# Antibody swaps against a tail fiber assembly protein

The target is a tail fiber assembly protein from Enterobacterales, possibly a single domain of it.

Target sequence: MRRTYTSDELTAQAEREKQSLLAEATKAISPLQDAVELGMATPEEESALKEWKIYRALLNRVDTSLGAAVVWPTPAASSAR

Starting Fv, with heavy chain (HC) and light chain (LC) each numbered sequentially: VH: QVQLQQSGAELVRPGTSVKISCKASGYTFTNSFMGWVKQRPGHGLEWIGDIDPYDRTVNYNEKFKGKATLTADTSSSTAYMQLSSLTSEDSAVYFCATDGNNYAYWGQGTTLTVSS VL: DIQMTQSSSSFSVSLGDRTTITCKASEDVSKKVAWFQQKPGNAPRLLISGASTLQTGVPSRFSGSGSGKDYTLSITSLQTEDVATYYCQQSLRLTITFGGGTKLEIK

Here is the predicted structure of the unmutated complex.
Amino acid sequence: MRRTYTSDELTAQAEREKQSLLAEATKAISPLQDAVELGMATPEEESALKEWKIYRALLNRVDTSLGAAVVWPTPAASSAR
Amino acid sequence: QVQLQQSGAELVRPGTSVKISCKASGYTFTNSFMGWVKQRPGHGLEWIGDIDPYDRTVNYNEKFKGKATLTADTSSSTAYMQLSSLTSEDSAVYFCATDGNNYAYWGQGTTLTVSS
Amino acid sequence: DIQMTQSSSSFSVSLGDRTTITCKASEDVSKKVAWFQQKPGNAPRLLISGASTLQTGVPSRFSGSGSGKDYTLSITSLQTEDVATYYCQQSLRLTITFGGGTKLEIK
């Protein structure tokens, strides 16, 4: 039988997920930002950078107190393939 | 609610600099880009650049590199735009605008008049 | 940079009529298009994002459509408060660009 989680435990799980996704976004942004600053970015890299930063902004707005009902934004990595 | 309050109108001489402020409230300042837009009569809207207050990175319209400098102070939730070496071409209304998807929120505008 | 061209600088329309404002991008902008309304003395107001998503609080008589390089803003049943200048904007690239604007006036 699966354990039932409390509201506080579900909020904590959502917060951990949010922090993991934020870390992934920051990791993807760093090399793209470097390429832009060096004047080496392709048009596709510029657009990817913008999409990742938008995703990070949306992710920061997620209300984790919703626990299991959180609706997560779509990550830019799935868009950028 | 989200508000962007800009500093007041400026009347300045050519060759000087000016710093326009945009104080944000009603949202987490580091969660959205802050954009800056110039509007002259008859010239529509020109994008100057934006700053990401999360990491303070700036993207400039090439036309405004060397003219505009964008900064942000997270402790006061305030974005700044400095305009240097002012000429009459810099006389305009300047807006700040925010929201990570699109510019859903705008400041009231700051009128800059550069006159000899 | 991607240029956004609004071919008509002004229209005169009657109250209650339907009107369409067009915007052409110099490159495919993948629906990263917004539409803004601006009245004299005011900041621009976001109407449409993502080519077709109506901003909260914007009347349903406004709609947006398009893909690739070609985008439109439609206003049905024109009201007096719709007299304004309308701008398209692309946000696909880091450098954001606006169209030149289209002024709507009442006949």

Every structure and binding effect described here is predicted by computation rather than measured.

## The loops of both chains

What does HC D99Y + HC G100R + LC L92R + LC L94P do to the starting design?

Result: Predicted binding is reduced. Neither the start nor this mutant, altered in CDR-H3 and CDR-L3, docks convincingly, so no contact explains the drop.

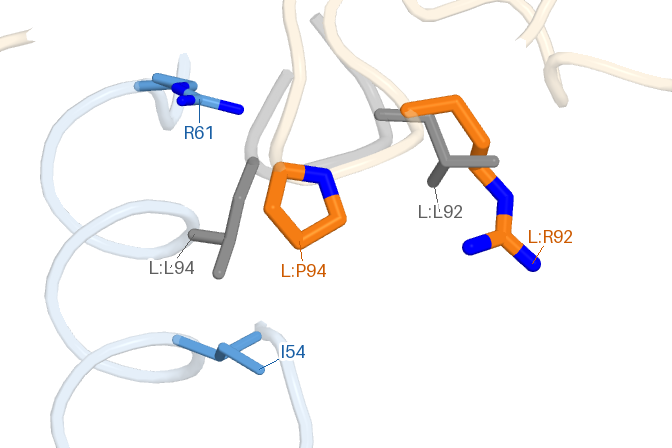
LC L94P and LC L92R are overlaid near target Ile54 and Arg61, with old side chains gray, new ones orange and target residues blue. Here and below, any dashes link polar atoms that lie close in one sampled model; only those that persist from model to model count as bonds in the text.

How does LC S30G fare in CDR-L1?

Result: Predicted binding is essentially unchanged. Removing the serine side chain leaves the pose uncertain, and the start remains the best design so far.

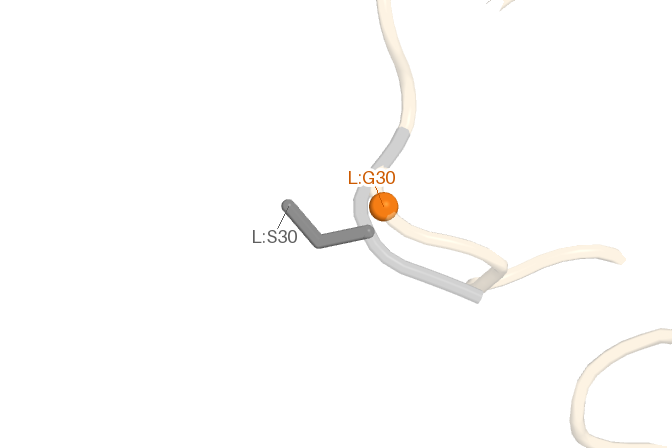
LC S30G is shown with no target residue close enough to draw.

What about HC D52N + HC N101R + LC S91Q + LC L94Y?

Result: This mutant scores below the start. It makes CDR-H2 and CDR-H3 more positive and CDR-L3 bulkier, but yields no reliable pose to interpret.

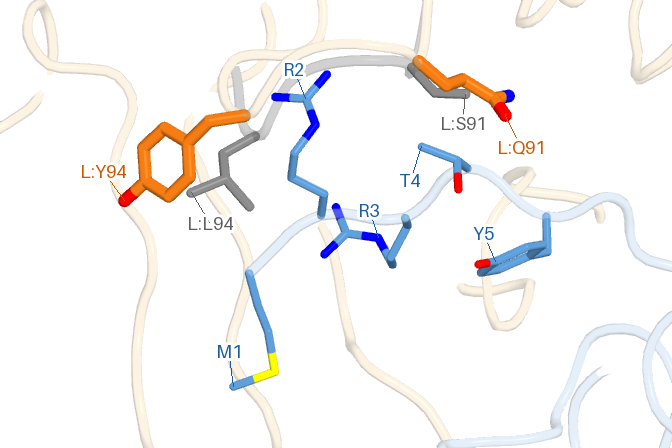
LC L94Y and LC S91Q are overlaid near target Met1 through Tyr5.

How does HC N31R + HC S32P + HC D52G + LC L94D compare?

Result: The calculation disfavors it. These swaps span CDR-H1, CDR-H2 and CDR-L3, and with placement still uncertain, none can be singled out.

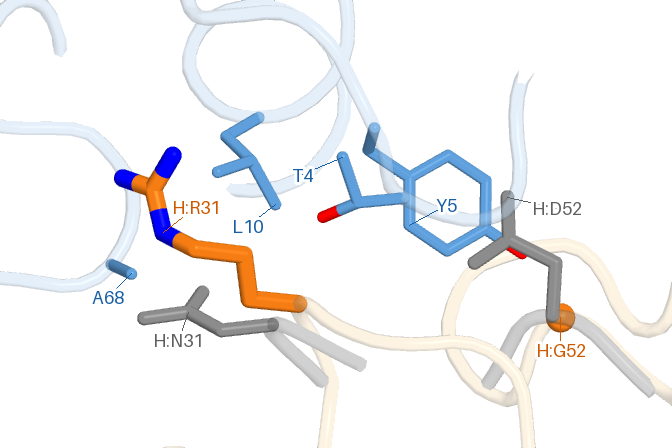
HC N31R and HC D52G are overlaid near target Thr4, Tyr5, Leu10 and Ala68.

## Around CDR-L1 and CDR-L3

What happens with LC K31D, a charge reversal in CDR-L1?

Result: The swap is expected to help, and the mutant becomes the best design so far. The antibody now settles into a pose, although LC Asp31 makes no lasting target contact. Less positive charge may suit a site containing target Lys50, Lys53, Arg56 and Arg61, but that is only an inference.

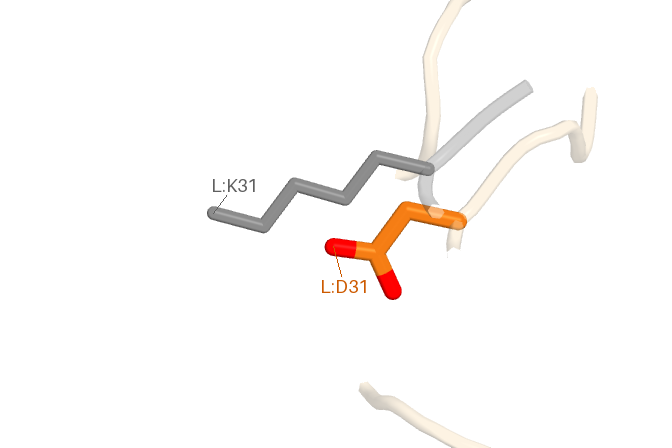
LC K31D is shown with no target residue within drawing range.

With LC Asp31 in place, what does LC R93G do?

Result: Predicted binding is greatly reduced. LC Arg93 in CDR-L3 rests against target Pro43 and hydrogen-bonds through its backbone to target Lys50. With glycine the pose becomes uncertain, perhaps because this design depends on that packing or on a stiffer loop.

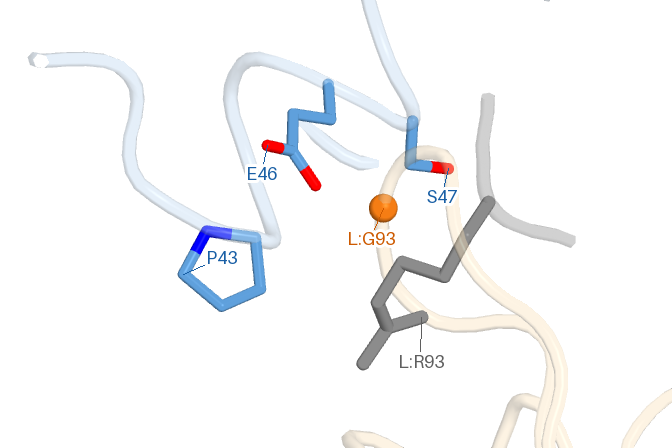
LC R93G is shown beside target Pro43, Glu46 and Ser47.

How does nearby LC S91A fare?

Result: The mutant scores about level with the best design so far and is not kept. Serine and alanine both hydrogen-bond to target Lys50 through the backbone, so the hydroxyl appears dispensable.

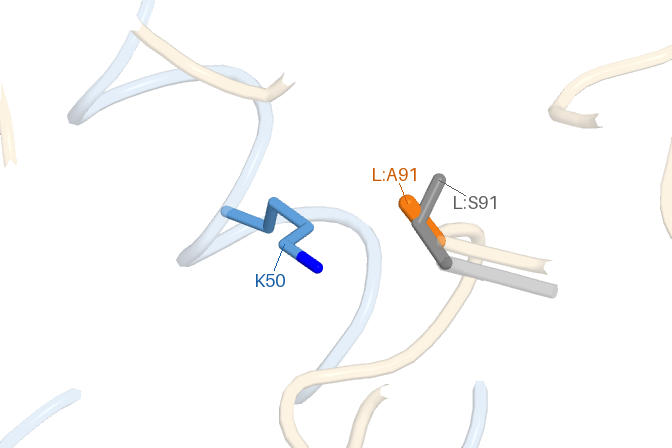
LC S91A is shown beside target Lys50.

What follows from HC S32T + HC N101D + LC R93Q + LC L94N?

Result: This is a much poorer predicted binder, with no dependable pose. Beforehand, HC Ser32 grazes target Arg61 and HC Asn101 lies against target Lys50 and Ile54. LC Arg93 meets target Pro43 and Lys50, while LC Leu94 covers target Val36, Glu46 and Lys50. Losing nonpolar packing could contribute, but the swaps cannot be separated.

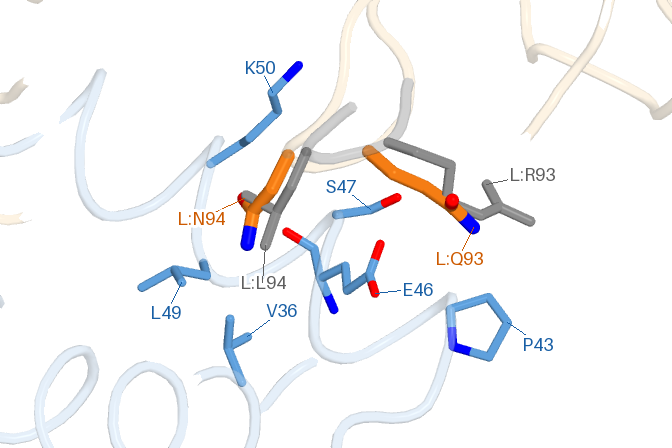
LC L94N and LC R93Q are overlaid near target Val36, Pro43, Glu46 and Lys50.

## Around CDR-H2 and CDR-H1

What is the effect of HC D55G in CDR-H2?

Result: The swap is expected to hurt. HC Asp55 forms salt bridges with target Lys53 and Arg56. Glycine has no charge to offer them, and the pose is no longer reliable.

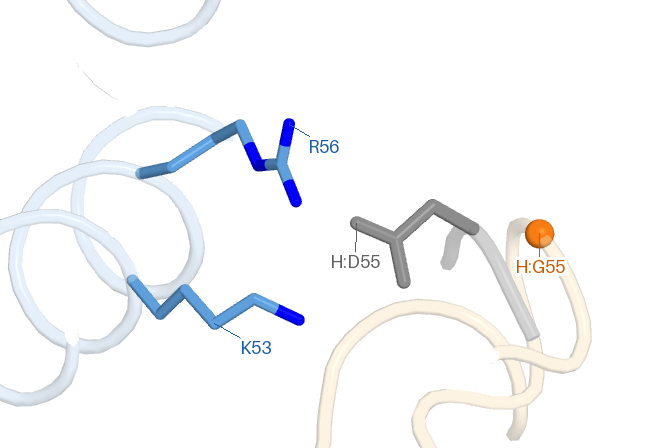
HC D55G is overlaid near target Lys53 and Arg56.

And HC D55P at the same position?

Result: The calculation strongly disfavors it, again without a clear pose. Flexible glycine and rigid proline both lack the carboxylate, suggesting that the negative charge matters. Proline may also strain the loop.

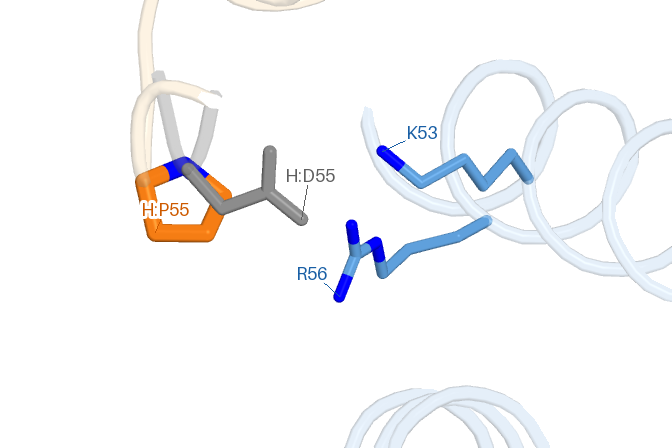
HC D55P is overlaid near target Lys53 and Arg56.

What does HC F33M do in CDR-H1?

Result: Predicted binding is improved, making this the best design so far. Methionine lies against target Lys53, as phenylalanine does. Elsewhere, HC Asn59 gains a hydrogen bond to target Gln33 and the LC Leu94 backbone gains one to target Glu46, while HC Asp55 loses its salt bridge to target Lys53. The more flexible side chain may allow a small shift in seating.

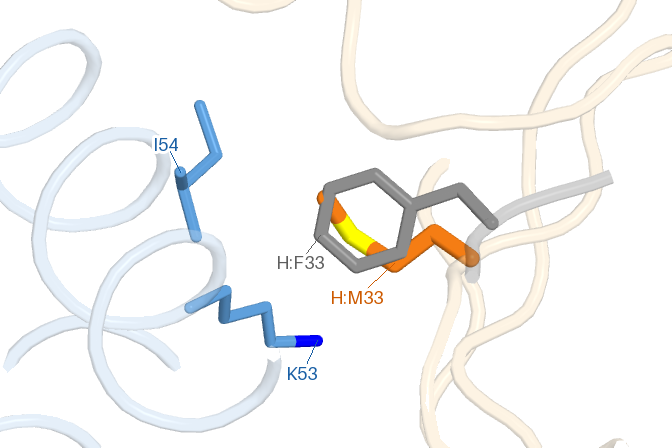
HC F33M is shown beside target Lys53 and Ile54.

From there, how does HC M33F + LC S30G + LC V33L + LC R93G fare?

Result: It scores far below the best design so far and lacks a trustworthy pose. LC Ser30 and LC Val33 have no stable target contacts to lose. The other swaps undo the helpful methionine beside target Lys53 and remove the arginine resting on target Pro43, so either could contribute.

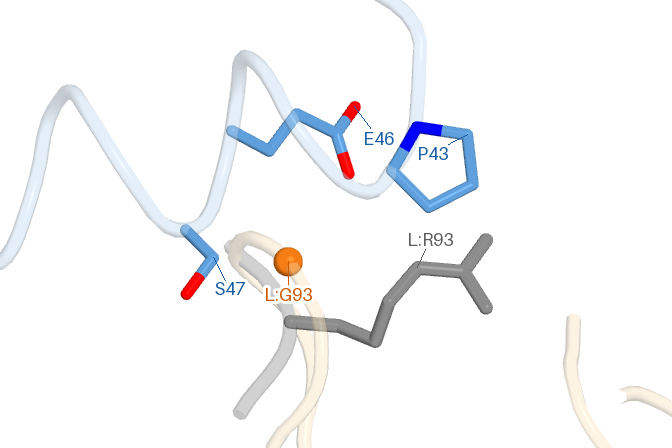
LC R93G is shown beside target Pro43, Glu46 and Ser47.

What about HC M33F + HC V58I + LC V33L + LC R93G?

Result: Predicted binding falls sharply and the docking is uncertain. HC Val58 only brushes target Gln33 beforehand. The remaining swaps are shared with the previous mutant, which suggests that the cause lies among them.

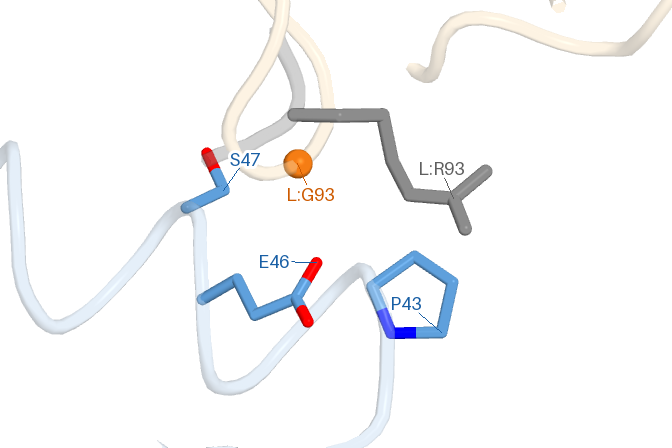
LC R93G is shown near target Pro43, Glu46 and Ser47.

## CDR-H3 and the surrounding loops

What comes of HC M33F + HC G100L + HC N102S + LC R93G?

Result: This is a far better predicted binder and becomes the best design so far. HC Gly100 has no persistent target contact, whereas leucine there nestles against target Ile54, Ala57, Leu58 and Arg61, a largely nonpolar helical patch. HC Phe33 meets target Ile54 as well as Lys53. HC residue 102 makes no lasting contact as either asparagine or serine. LC Gly93 gives up target Pro43 but keeps the backbone bond to target Lys50.

Elsewhere, HC Asp55 regains its salt bridge to target Lys53 and LC Leu94 reaches target Leu49. The hydrogen bonds gained with methionine disappear, as does HC Tyr54's contact with target Asn60. The new leucine plausibly anchors the complex well enough to tolerate LC Gly93, though this mutant does not isolate its effect.

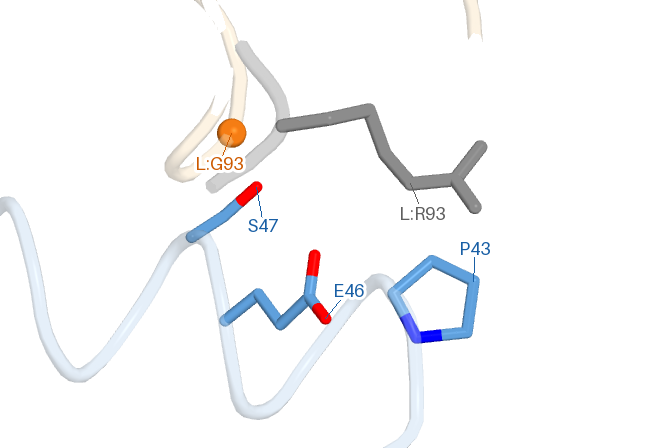
LC R93G is shown with target Pro43, Glu46 and Ser47.

What does HC L100N do on this background?

Result: The swap is expected to hurt greatly. Asparagine still touches target Ile54 but loses Ala57, Leu58 and Arg61. Since it is close to leucine in size but polar, this single swap supports the importance of hydrophobic packing here.

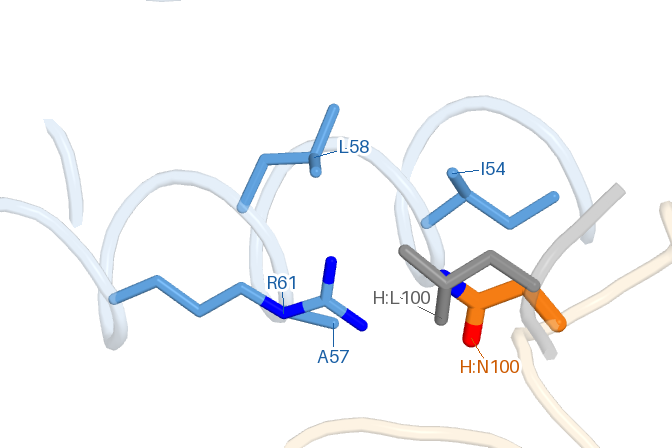
HC L100N is shown beside target Ile54, Ala57, Leu58 and Arg61.

How does HC N31H + HC S32H + HC Y54Q + LC I96F compare?

Result: It is strongly disfavored by the calculation, and no firm pose remains. Beforehand, HC Asn31 lies against target Asn60 and Arg61, with a backbone hydrogen bond to the latter, and HC Tyr54 leans on target Arg56. HC Ser32 and LC Ile96 only skim target Arg61 and Lys50, respectively. Crowding by the new rings or loss of the tyrosine could be responsible.

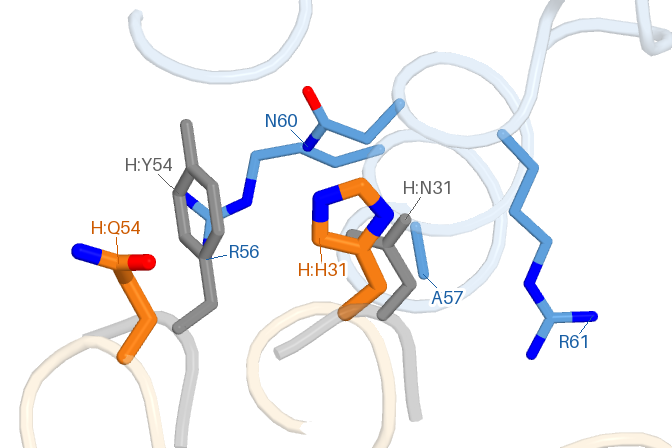
HC N31H and HC Y54Q are overlaid near target Arg56, Ala57, Asn60 and Arg61.

## The CDR-L3 edge

What happens with LC L94Y alone?

Result: The mutant scores far below the best design so far. Leucine fits against target Val36, Glu46 and Leu49, while tyrosine keeps only Glu46. Its long, flat ring probably suits this spot less well than a compact aliphatic group.

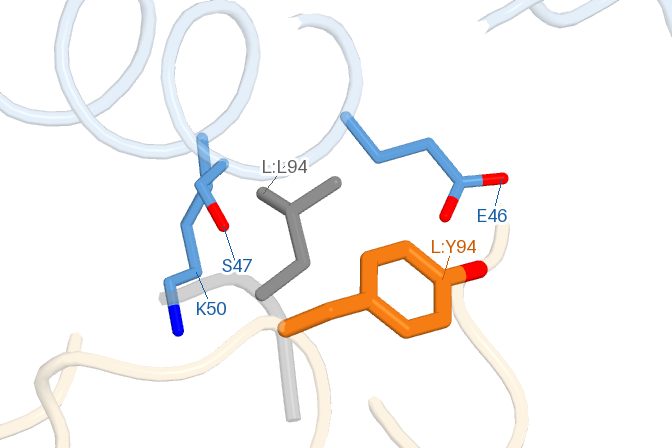
LC L94Y is overlaid near target Glu46, Ser47 and Lys50.

What about LC L92I?

Result: Predicted binding is about the same, and the swap is not kept. Both residues hydrogen-bond to target Ser47 through the backbone, which likely explains why the different branching matters little.

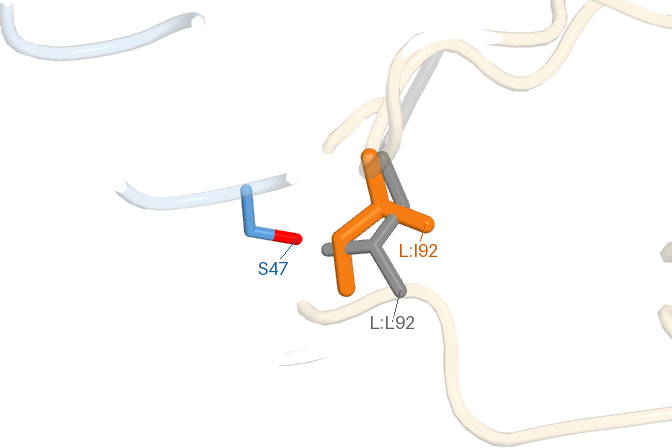
LC L92I is shown beside target Ser47.

## What the target wants

The best design overall carries HC G100L + HC N102S + LC K31D + LC R93G, with HC Phe33 restored. It is a far better predicted binder than the start, and its modelled interface is moderately confident.

Final sequence: VH: QVQLQQSGAELVRPGTSVKISCKASGYTFTNSFMGWVKQRPGHGLEWIGDIDPYDRTVNYNEKFKGKATLTADTSSSTAYMQLSSLTSEDSAVYFCATDLNSYAYWGQGTTLTVSS VL: DIQMTQSSSSFSVSLGDRTTITCKASEDVSDKVAWFQQKPGNAPRLLISGASTLQTGVPSRFSGSGSGKDYTLSITSLQTEDVATYYCQQSLGLTITFGGGTKLEIK

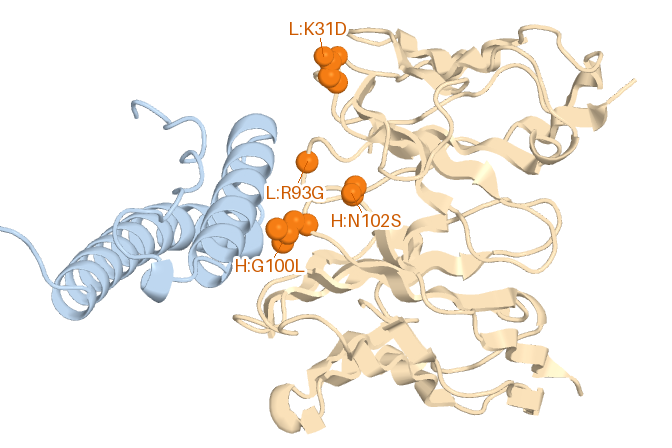
The whole final complex shows the target in pale blue, the binder in pale orange and the side chains that differ from the start as orange spheres.

The predictions favor aliphatic side chains at two spots on the helical site: HC Leu100 against target Ile54, Ala57, Leu58 and Arg61, and LC Leu94 against target Val36, Glu46 and Leu49. HC Phe33 and HC Asn101 add packing on target Ile54, though methionine is preferred at HC 33 in an earlier background.

They also favor acids opposite the target's basic residues. HC Asp52 and HC Asp55 pair with target Lys53 and Arg56, and HC Asp99 with target Arg61, although only HC Asp55 is tested alone. LC Lys32 supplies the opposite charge for target Glu51, and LC Asp31 is favored without direct contact.

LC residues 91 to 93 hold target Ser47 and Lys50 through the backbone, and conservative swaps at 91 and 92 are tolerated. The calculations argue against polar asparagine at HC 100, tyrosine at LC 94, and glycine or proline at HC 55. Glycine at LC 93 fares well only alongside the remodelled CDR-H3.